User: Which surface of this bacterial DUF4276 family protein does my 79-residue minibinder cover?

Target: MKDLVVVVADKDMQYALRGMLERPQALGIRQIKQDIYSHPLHDPACAQQGVEFMSGFSEQYHYGLLMFDHKGSGREQTHPQELAGAINDDFVRSSWGDRAKVIVLVPELEVWVWNDSPHVGRIAGWEGNSQQLCSWLIEQGYLQEGEAKPARPKKAFEAVLRQSRTPRSSSLYLELARTVSLARCSDVAFLEFKRILQDWFPPL

Starting binder: SFEKVMEELEKLLEQLESTVKSGLSPENKARIEELMEQIMNILQKNKHGLTPSEKKEMRDFARKLVYVFRYFQKKEENQ

Predicted structure:
């Protein structure tokens, strides 16, 4: 019986989480056995039908995690914390009980792996240095001066890919997740993700 | 009515499994997504007001669904 099943909204998230879960020490957890699946119907299905879908896994894994972007979910008028509370209540009433949780992402999971401009630039095929990348992102409107991360990191990353003529691929998010500092990520949803995993899978 | 719901779900699951086994052409992937949408909509519409026995049947169906879905994702990764 594996430790964790994760259901995410798309393959980019799936690949990013695969890379992160290869780094249990960086997450502050013991090594675990997990499966990560992308829902073929993306964020709206995760938000509206994710508990029903995950019920099929409930006897095969010790814990379950559902993750999707608040933006694009069809539930944008509900505050992310309130939406997460409602879905967690549905899990409690399901075969999962308290063994499953949801993480509603704001703005999106890509904010977790946008930590180090040199790694982001290198992986995206940017030929300049980190300062030139940051200046270009500010000039294009993807980055505010003085901020470490774009407000819309997915759009920013795809703009760098287009500028660098690098083909888009989910494997780029796997490489980002393997490389970037997770310790410097202060995103609220990421801290909740770490807290949940550390509670379920404390270090040996 | 619950029996008709389960009959429709089993029919859709059979079609899903058959489509996955036929190969992962773009046409088949689009069909898989359409079938998943129909299945998930039926599950959502019928999640309330179930007896304990009906809840068990829905969970048993969901277990079969995720088995087919795992096969699909494994096949997709090997492509």
């Amino acid at each position: 019986m594996k430790d964790l099943v994760v259901v995410v909204a798309d393959k980019d998230m799936q690949y990013a989480l695969r890379g992160m879960l290869e780094r249990p020490q960086a997450l502050g957890i013991r090594q675990i056995k997990q499966d990560i699946y992308s829902h073929p119907l993306h964020d709206p299905a995760c938000a509206q039908q994710g508990v029903e879908f995950m019920s099929g896994f409930s006897e095969q894994y010790h814990y379950g995690l559902l993750m999707f972007d608040h933006k694009g979910s069809g539930r944008e008028q509900t505050h992310p914390q309130e939406l997460a509370g409602a879905i967690n209540d549905d899990f409690v009433r399901s075969s999962w009980g308290d063994r499953a949780k949801v993480i509603v992402l704001v703005p999106e999971l890509e904010v977790w792996v946008w930590n180090d401009s040199p790694h982001v630039g290198r992986i995206a095929g940017w030929e300049g240095n980190s300062q030139q990348l940051c200046s270009w992102l500010i000039e294009q409107g993807y980055l505010q001066e003085g901020e470490a991360k774009p407000a819309r990191p997915k759009k920013a990353f795809e703009a760098v890919l287009r500028q660098s003529r690098t083909p888009r691929s989910s494997s780029l998010y796997l490489e980002l997740a393997r490389t970037v500092s997770l310790a410097r990520c202060s995103d609220v949803a990421f801290l909740e993700f770490k807290r949940i995993l550390q509670d379920w899978f404390p270090p040996l | 009515s619950f029996e008709k719901v389960m009959e429709e779900l089993e029919k859709l699951l059979e079609q899903l499994e058959s489509t996955v086994k036929s190969g992962l052409s773009p046409e088949n992937k689009a069909r898989i997504e359409e079938l998943m949408e129909q299945i998930m909509n039926i599950l959502q519409k019928n999640k309330h007001g179930l007896t304990p026995s009906e809840k068990k049947e829905m969970r048993d169906f969901a277990r079969k669904l995720v088995y087919v879905f795992r096969y699909f994702q494994k096949k997709e990764e090997n492509q």

Reply: The binder's second and third helices lie across the target's strand at Y37 and S38, its loop from H39 to L41, and its helix from Q48 to S58, reaching the loop beyond. Nothing here is measured: structures and outcomes alike are computed predictions. Each trial is compared with the baseline, the best design so far.

User: What do M40T and K47N do?

Reply: The design ranks lower, so the baseline stays. Binder M40 rests against target Q49, E52 and F53, while the shorter threonine reaches only Q49. In the binder's loop, N47 replaces a salt bridge to target E52 with a hydrogen bond. Either loss could matter.

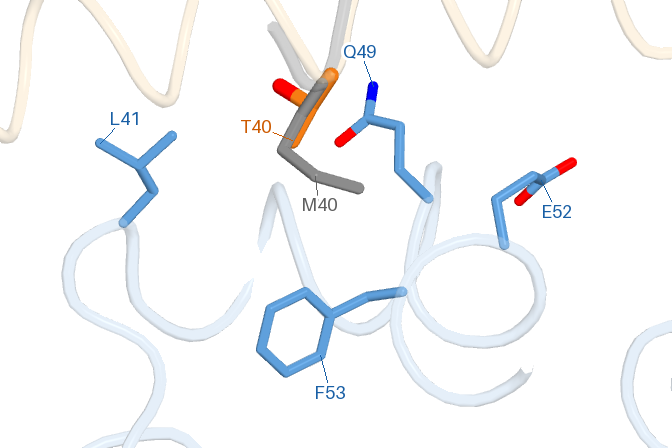
M40T beside target L41, Q49, E52 and F53, with the old side chain gray, the new one orange and target residues blue. The close-ups each come from a single predicted structure, whose polar contacts are dashed; the text follows the consensus of the predictions, so the two can differ.

User: How about E33L with L65F?

Reply: Predicted affinity rises, and both mutations enter the baseline. Binder E33 touches target L41, whereas leucine also covers P40. Binder L65 has no steady contact, but phenylalanine reaches target F53. Both bring nonpolar side chains to nonpolar surface, which probably explains the gain.

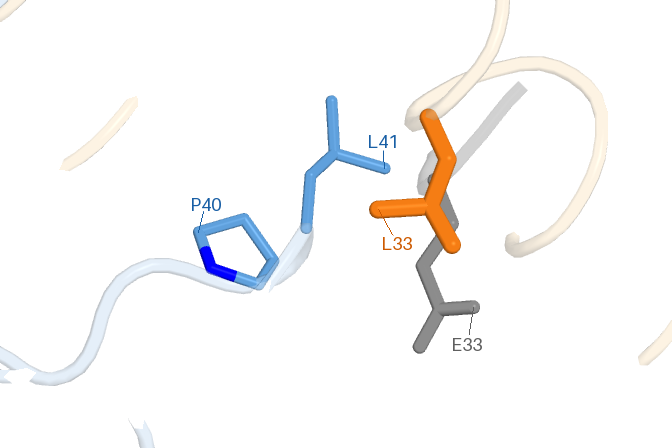
E33L beside target P40 and L41.

User: And R59Q with Q73H?

Reply: This design is predicted to bind more tightly and becomes the baseline. Binder position 59 trades a salt bridge with target E59 for hydrogen bonds to target S58, S95 and the S55 backbone, suggesting that an amide suits these serines. Binder H73 keeps the bond to the target's S38 backbone and adds contact with Y37. Either mutation could be responsible.

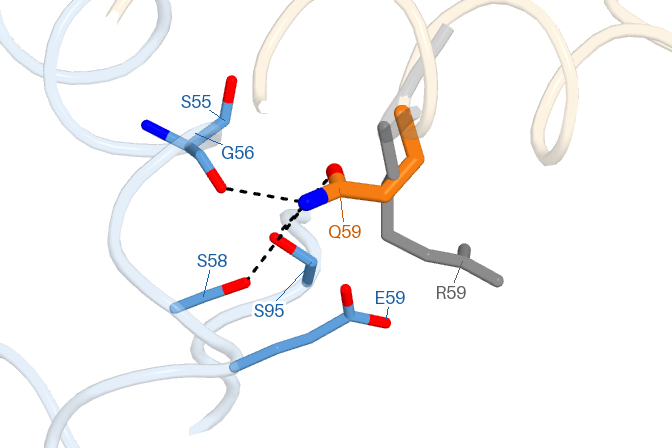
R59Q among target S55, G56, S58, E59 and S95.

User: What happens with L33V and M40D?

Reply: Predicted affinity falls sharply, and neither is kept. Binder V33 only grazes target P40 and L41. Binder D40 gains a hydrogen bond to target H39 but loses F53, and a charge beside that nonpolar patch is probably costly.

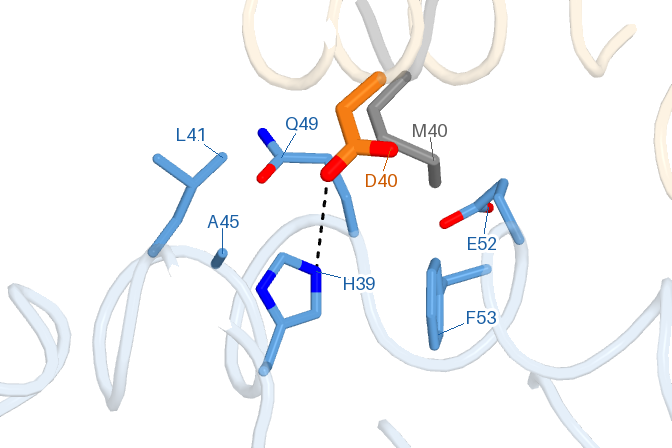
M40D near target H39, Q49, E52 and F53.

User: What about M40L and K64R?

Reply: The pair ranks higher and joins the baseline. Binder L40 keeps methionine's contacts with target Q49 and F53 and also meets E52. Binder position 64 has no steady contact before or after, so leucine's fit is the likelier cause, though no trial isolates it.

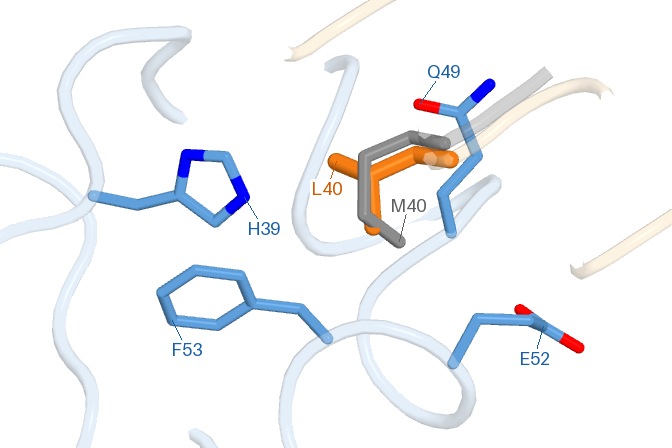
M40L near target H39, Q49, E52 and F53.

User: How do Q44K and R70L fare?

Reply: Predicted affinity is about the same, so the baseline stands. Binder K44 retains the hydrogen bond to the target's Q48 backbone. Binder L70 loses arginine's bonds to target Q60 and Y61 but still lies against Y37 and F57, hinting that those bonds add little.

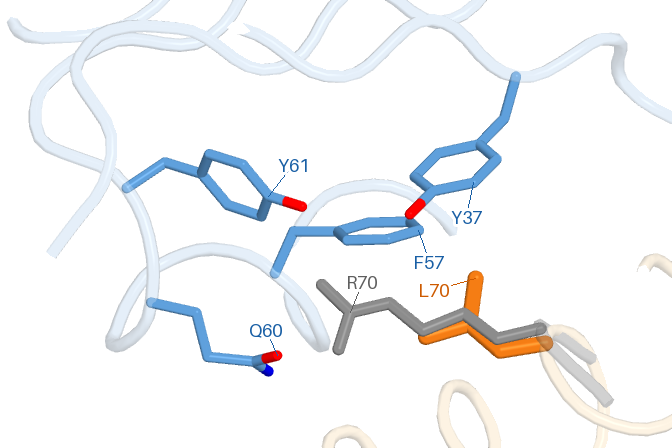
R70L beside target Y37, F57, Q60 and Y61.

User: What comes of L33I with K47Q?

Reply: The design is predicted to bind more weakly and is set aside. Isoleucine branches closer to the backbone than leucine, and binder I33 keeps target L41 but misses P40. Neutral binder Q47 gives up the salt bridge to target E52. Both may contribute.

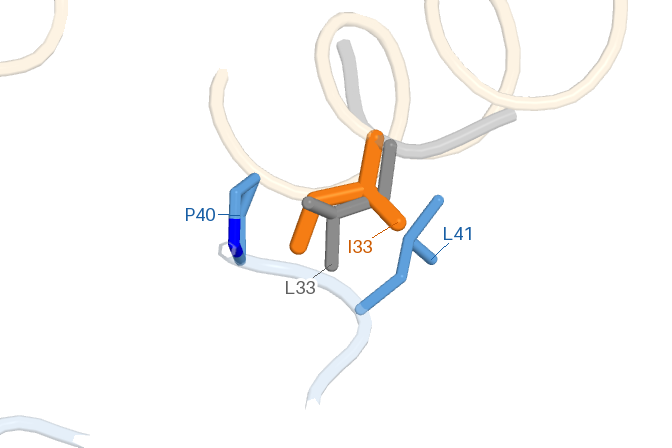
L33I beside target P40 and L41.

User: And F69I with E77T?

Reply: It ranks far lower, and both are dropped. Binder F69 spans target Y37, P40, F53 and F57, while isoleucine meets only F53. Binder T77 loses the hydrogen bond to target Q14. Removing the broad ring plausibly matters, but the binder also adopts a different pose, which makes individual contacts harder to interpret.

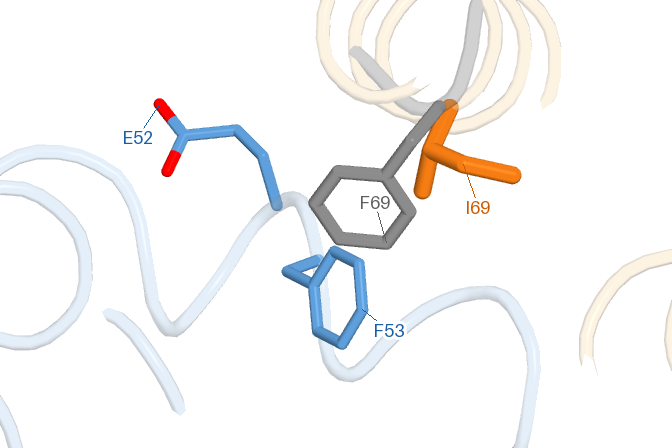
F69I near target E52 and F53, with the old binder laid onto the new pose.

User: What do V66A and F69Y give?

Reply: Predicted affinity decreases, leaving the baseline as it is. Binder A66 still touches target G56 and F57, and binder Y69 keeps the ring contacts while bonding to the target's S38 backbone. However, binder H73 loses its bond to that backbone, and binder F65 and F72 lose target F53 and P40 respectively. The mutations may be unsettling their neighbors.

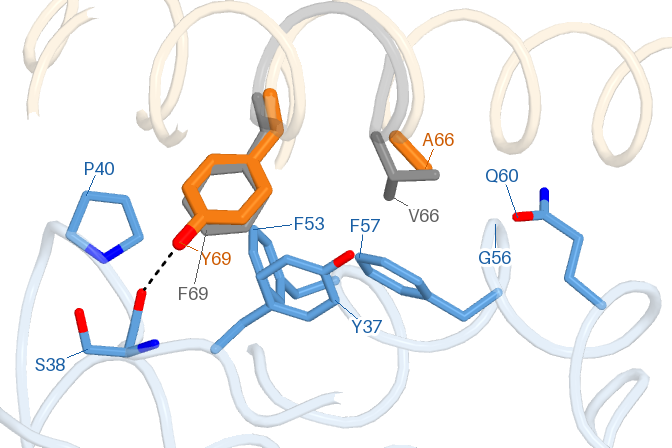
F69Y and V66A with target Y37, S38, P40, F53, G56 and F57.

User: How about Q44K with K74E?

Reply: The ranking hardly moves, and neither is adopted. Like glutamine, binder K44 bonds to the target's Q48 backbone and leans on E52. Binder position 74 makes no steady contact with either charge.

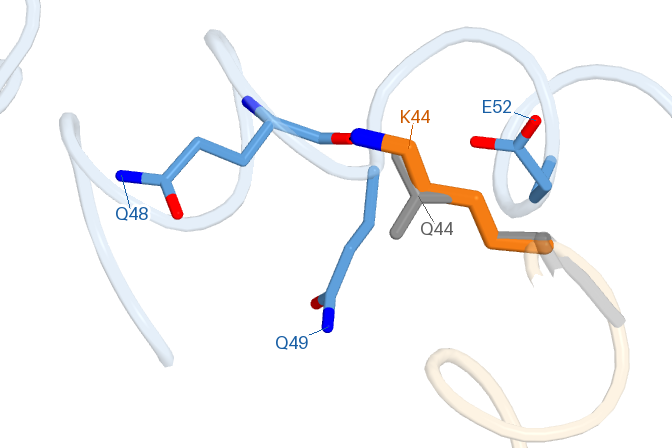
Q44K beside target Q48, Q49 and E52.

User: What happens with M36Y and Q59D?

Reply: Predicted affinity falls steeply, so the baseline holds. Binder D59 loses glutamine's hydrogen bonds to the target serines; it is shorter, and nearby target E59 may repel it. Binder Y36 touches target P40 as methionine does, but binder F65 and F72 come away from target F53 and P40, possibly through crowding.

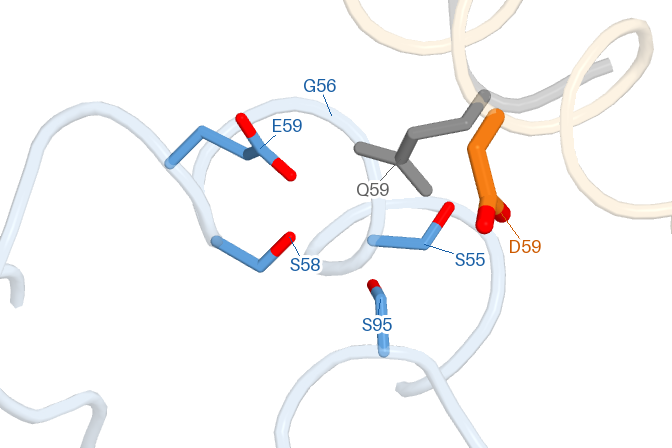
Q59D among target S55, G56, S58, E59 and S95.

User: And N41D with R70M?

Reply: This trial ranks about level with the baseline, which stays. Binder D41 loses the hydrogen bond to target Q49. Binder M70 remains against target Y37 and F57 without bonding to Q60 or Y61. These polar links appear dispensable, perhaps because water can replace them.

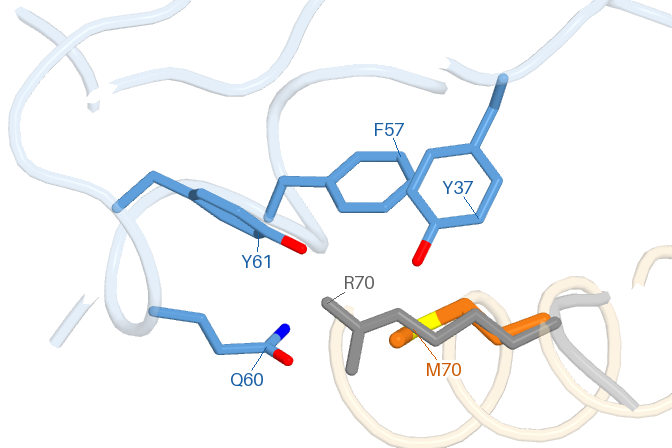
R70M beside target Y37, F57, Q60 and Y61.

User: What about M36Y with F69W?

Reply: The design is predicted to bind far more weakly and is discarded. Binder W69 keeps phenylalanine's partners and adds target S38, while binder Y36 still meets target P40. Yet binder F65 and F72 again lose target F53 and P40, so the larger side chains may prop the surfaces apart.

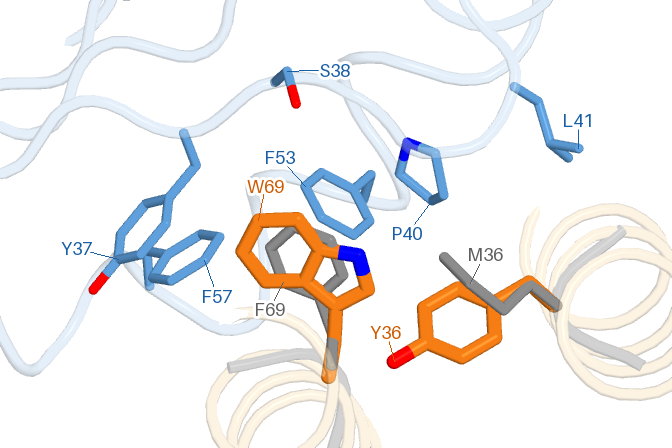
F69W and M36Y with target Y37, S38, P40, L41, F53 and F57.

User: How do V66T and F69L do?

Reply: They rank lower and are not carried forward. Binder T66 keeps valine's contacts and adds a hydrogen bond to target Q60. Binder L69, however, reaches only target F53, which binder F65 now misses. As with isoleucine, an aliphatic side chain seems unable to cover this patch.

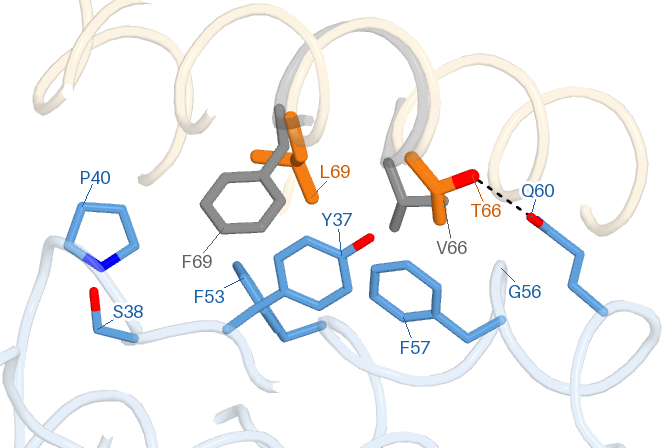
V66T and F69L with target Y37, P40, F53, G56, F57 and Q60.

User: And V66A with F69W?

Reply: Predicted affinity decreases, and the baseline is unchanged. Both positions keep their target partners, so their own contacts don't explain the result. Binder F65, F72 and H73 each lose an interaction, again suggesting a disturbed fit. The drop is smaller than when F69W accompanies M36Y, hinting that M36Y costs more than V66A.

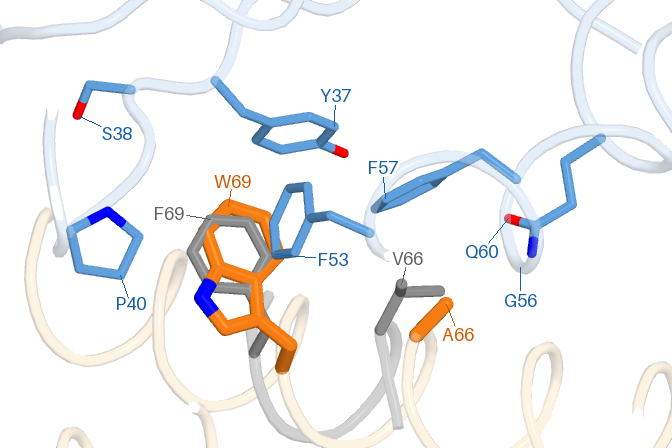
F69W and V66A with target Y37, S38, P40, F53, G56 and F57.

User: What do L43M and R70L do?

Reply: Predicted affinity is essentially unchanged, and neither is kept. Binder M43 touches target E52 as leucine does, while binder L70 retains only target Y37. Elsewhere, binder K47 gains a salt bridge to target D90, and binder H73 and E77 lose hydrogen bonds. These shifts may be small or may cancel.

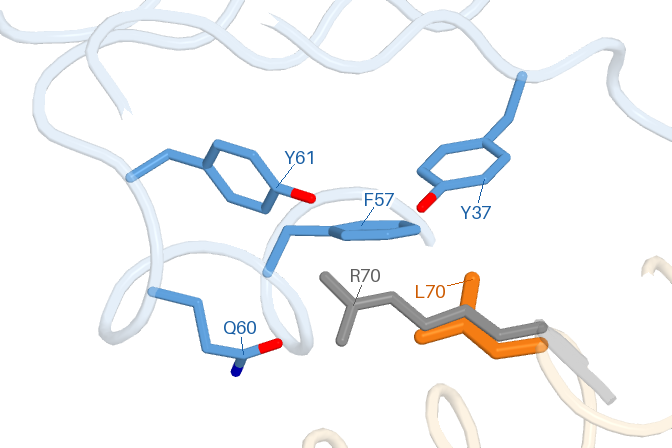
R70L near target Y37, F57, Q60 and Y61.

User: Which design is best overall?

Reply: The one carrying E33L, M40L, R59Q, K64R, L65F and Q73H. It ranks far higher than the start, and its interface is predicted with confidence.

Final binder: SFEKVMEELEKLLEQLESTVKSGLSPENKARILELMEQILNILQKNKHGLTPSEKKEMQDFARRFVYVFRYFHKKEENQ

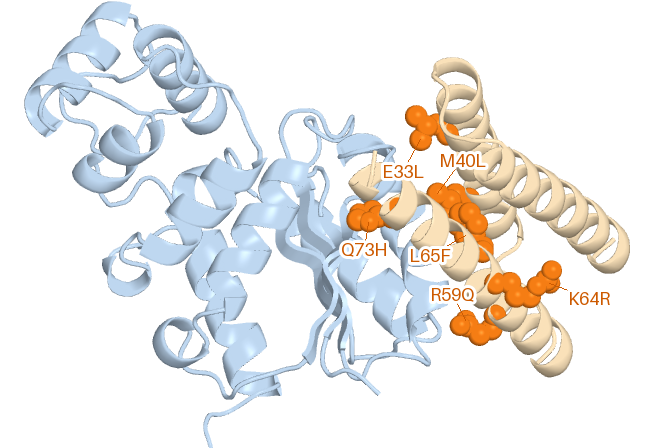
The whole final complex, with the target pale blue, the binder pale orange and side chains that differ from the start as orange spheres.

User: So what does this target want from a binder?

Reply: The predictions favor a closely fitted nonpolar cover over target Y37, P40, L41, F53 and F57. On the binder, that means leucine at 33 and 40 and phenylalanine at 65 and 69, supported by M36, V66 and F72. Around this core, they favor binder Q59 by the target's serines, binder K47 opposite target E52, and binder H73 by target Y37 and S38. Binder positions 41, 43, 44, 70 and 74 appear to tolerate the substitutions tried.

Because mutations come in pairs, advice on any single position is an inference. On the binder, the predictions argue against valine or isoleucine at 33, short polar residues at 40, losing the positive charge at 47, aspartate at 59 and tyrosine at 36. Every design that replaces binder F69, whether with a smaller or a larger side chain, ranks lower.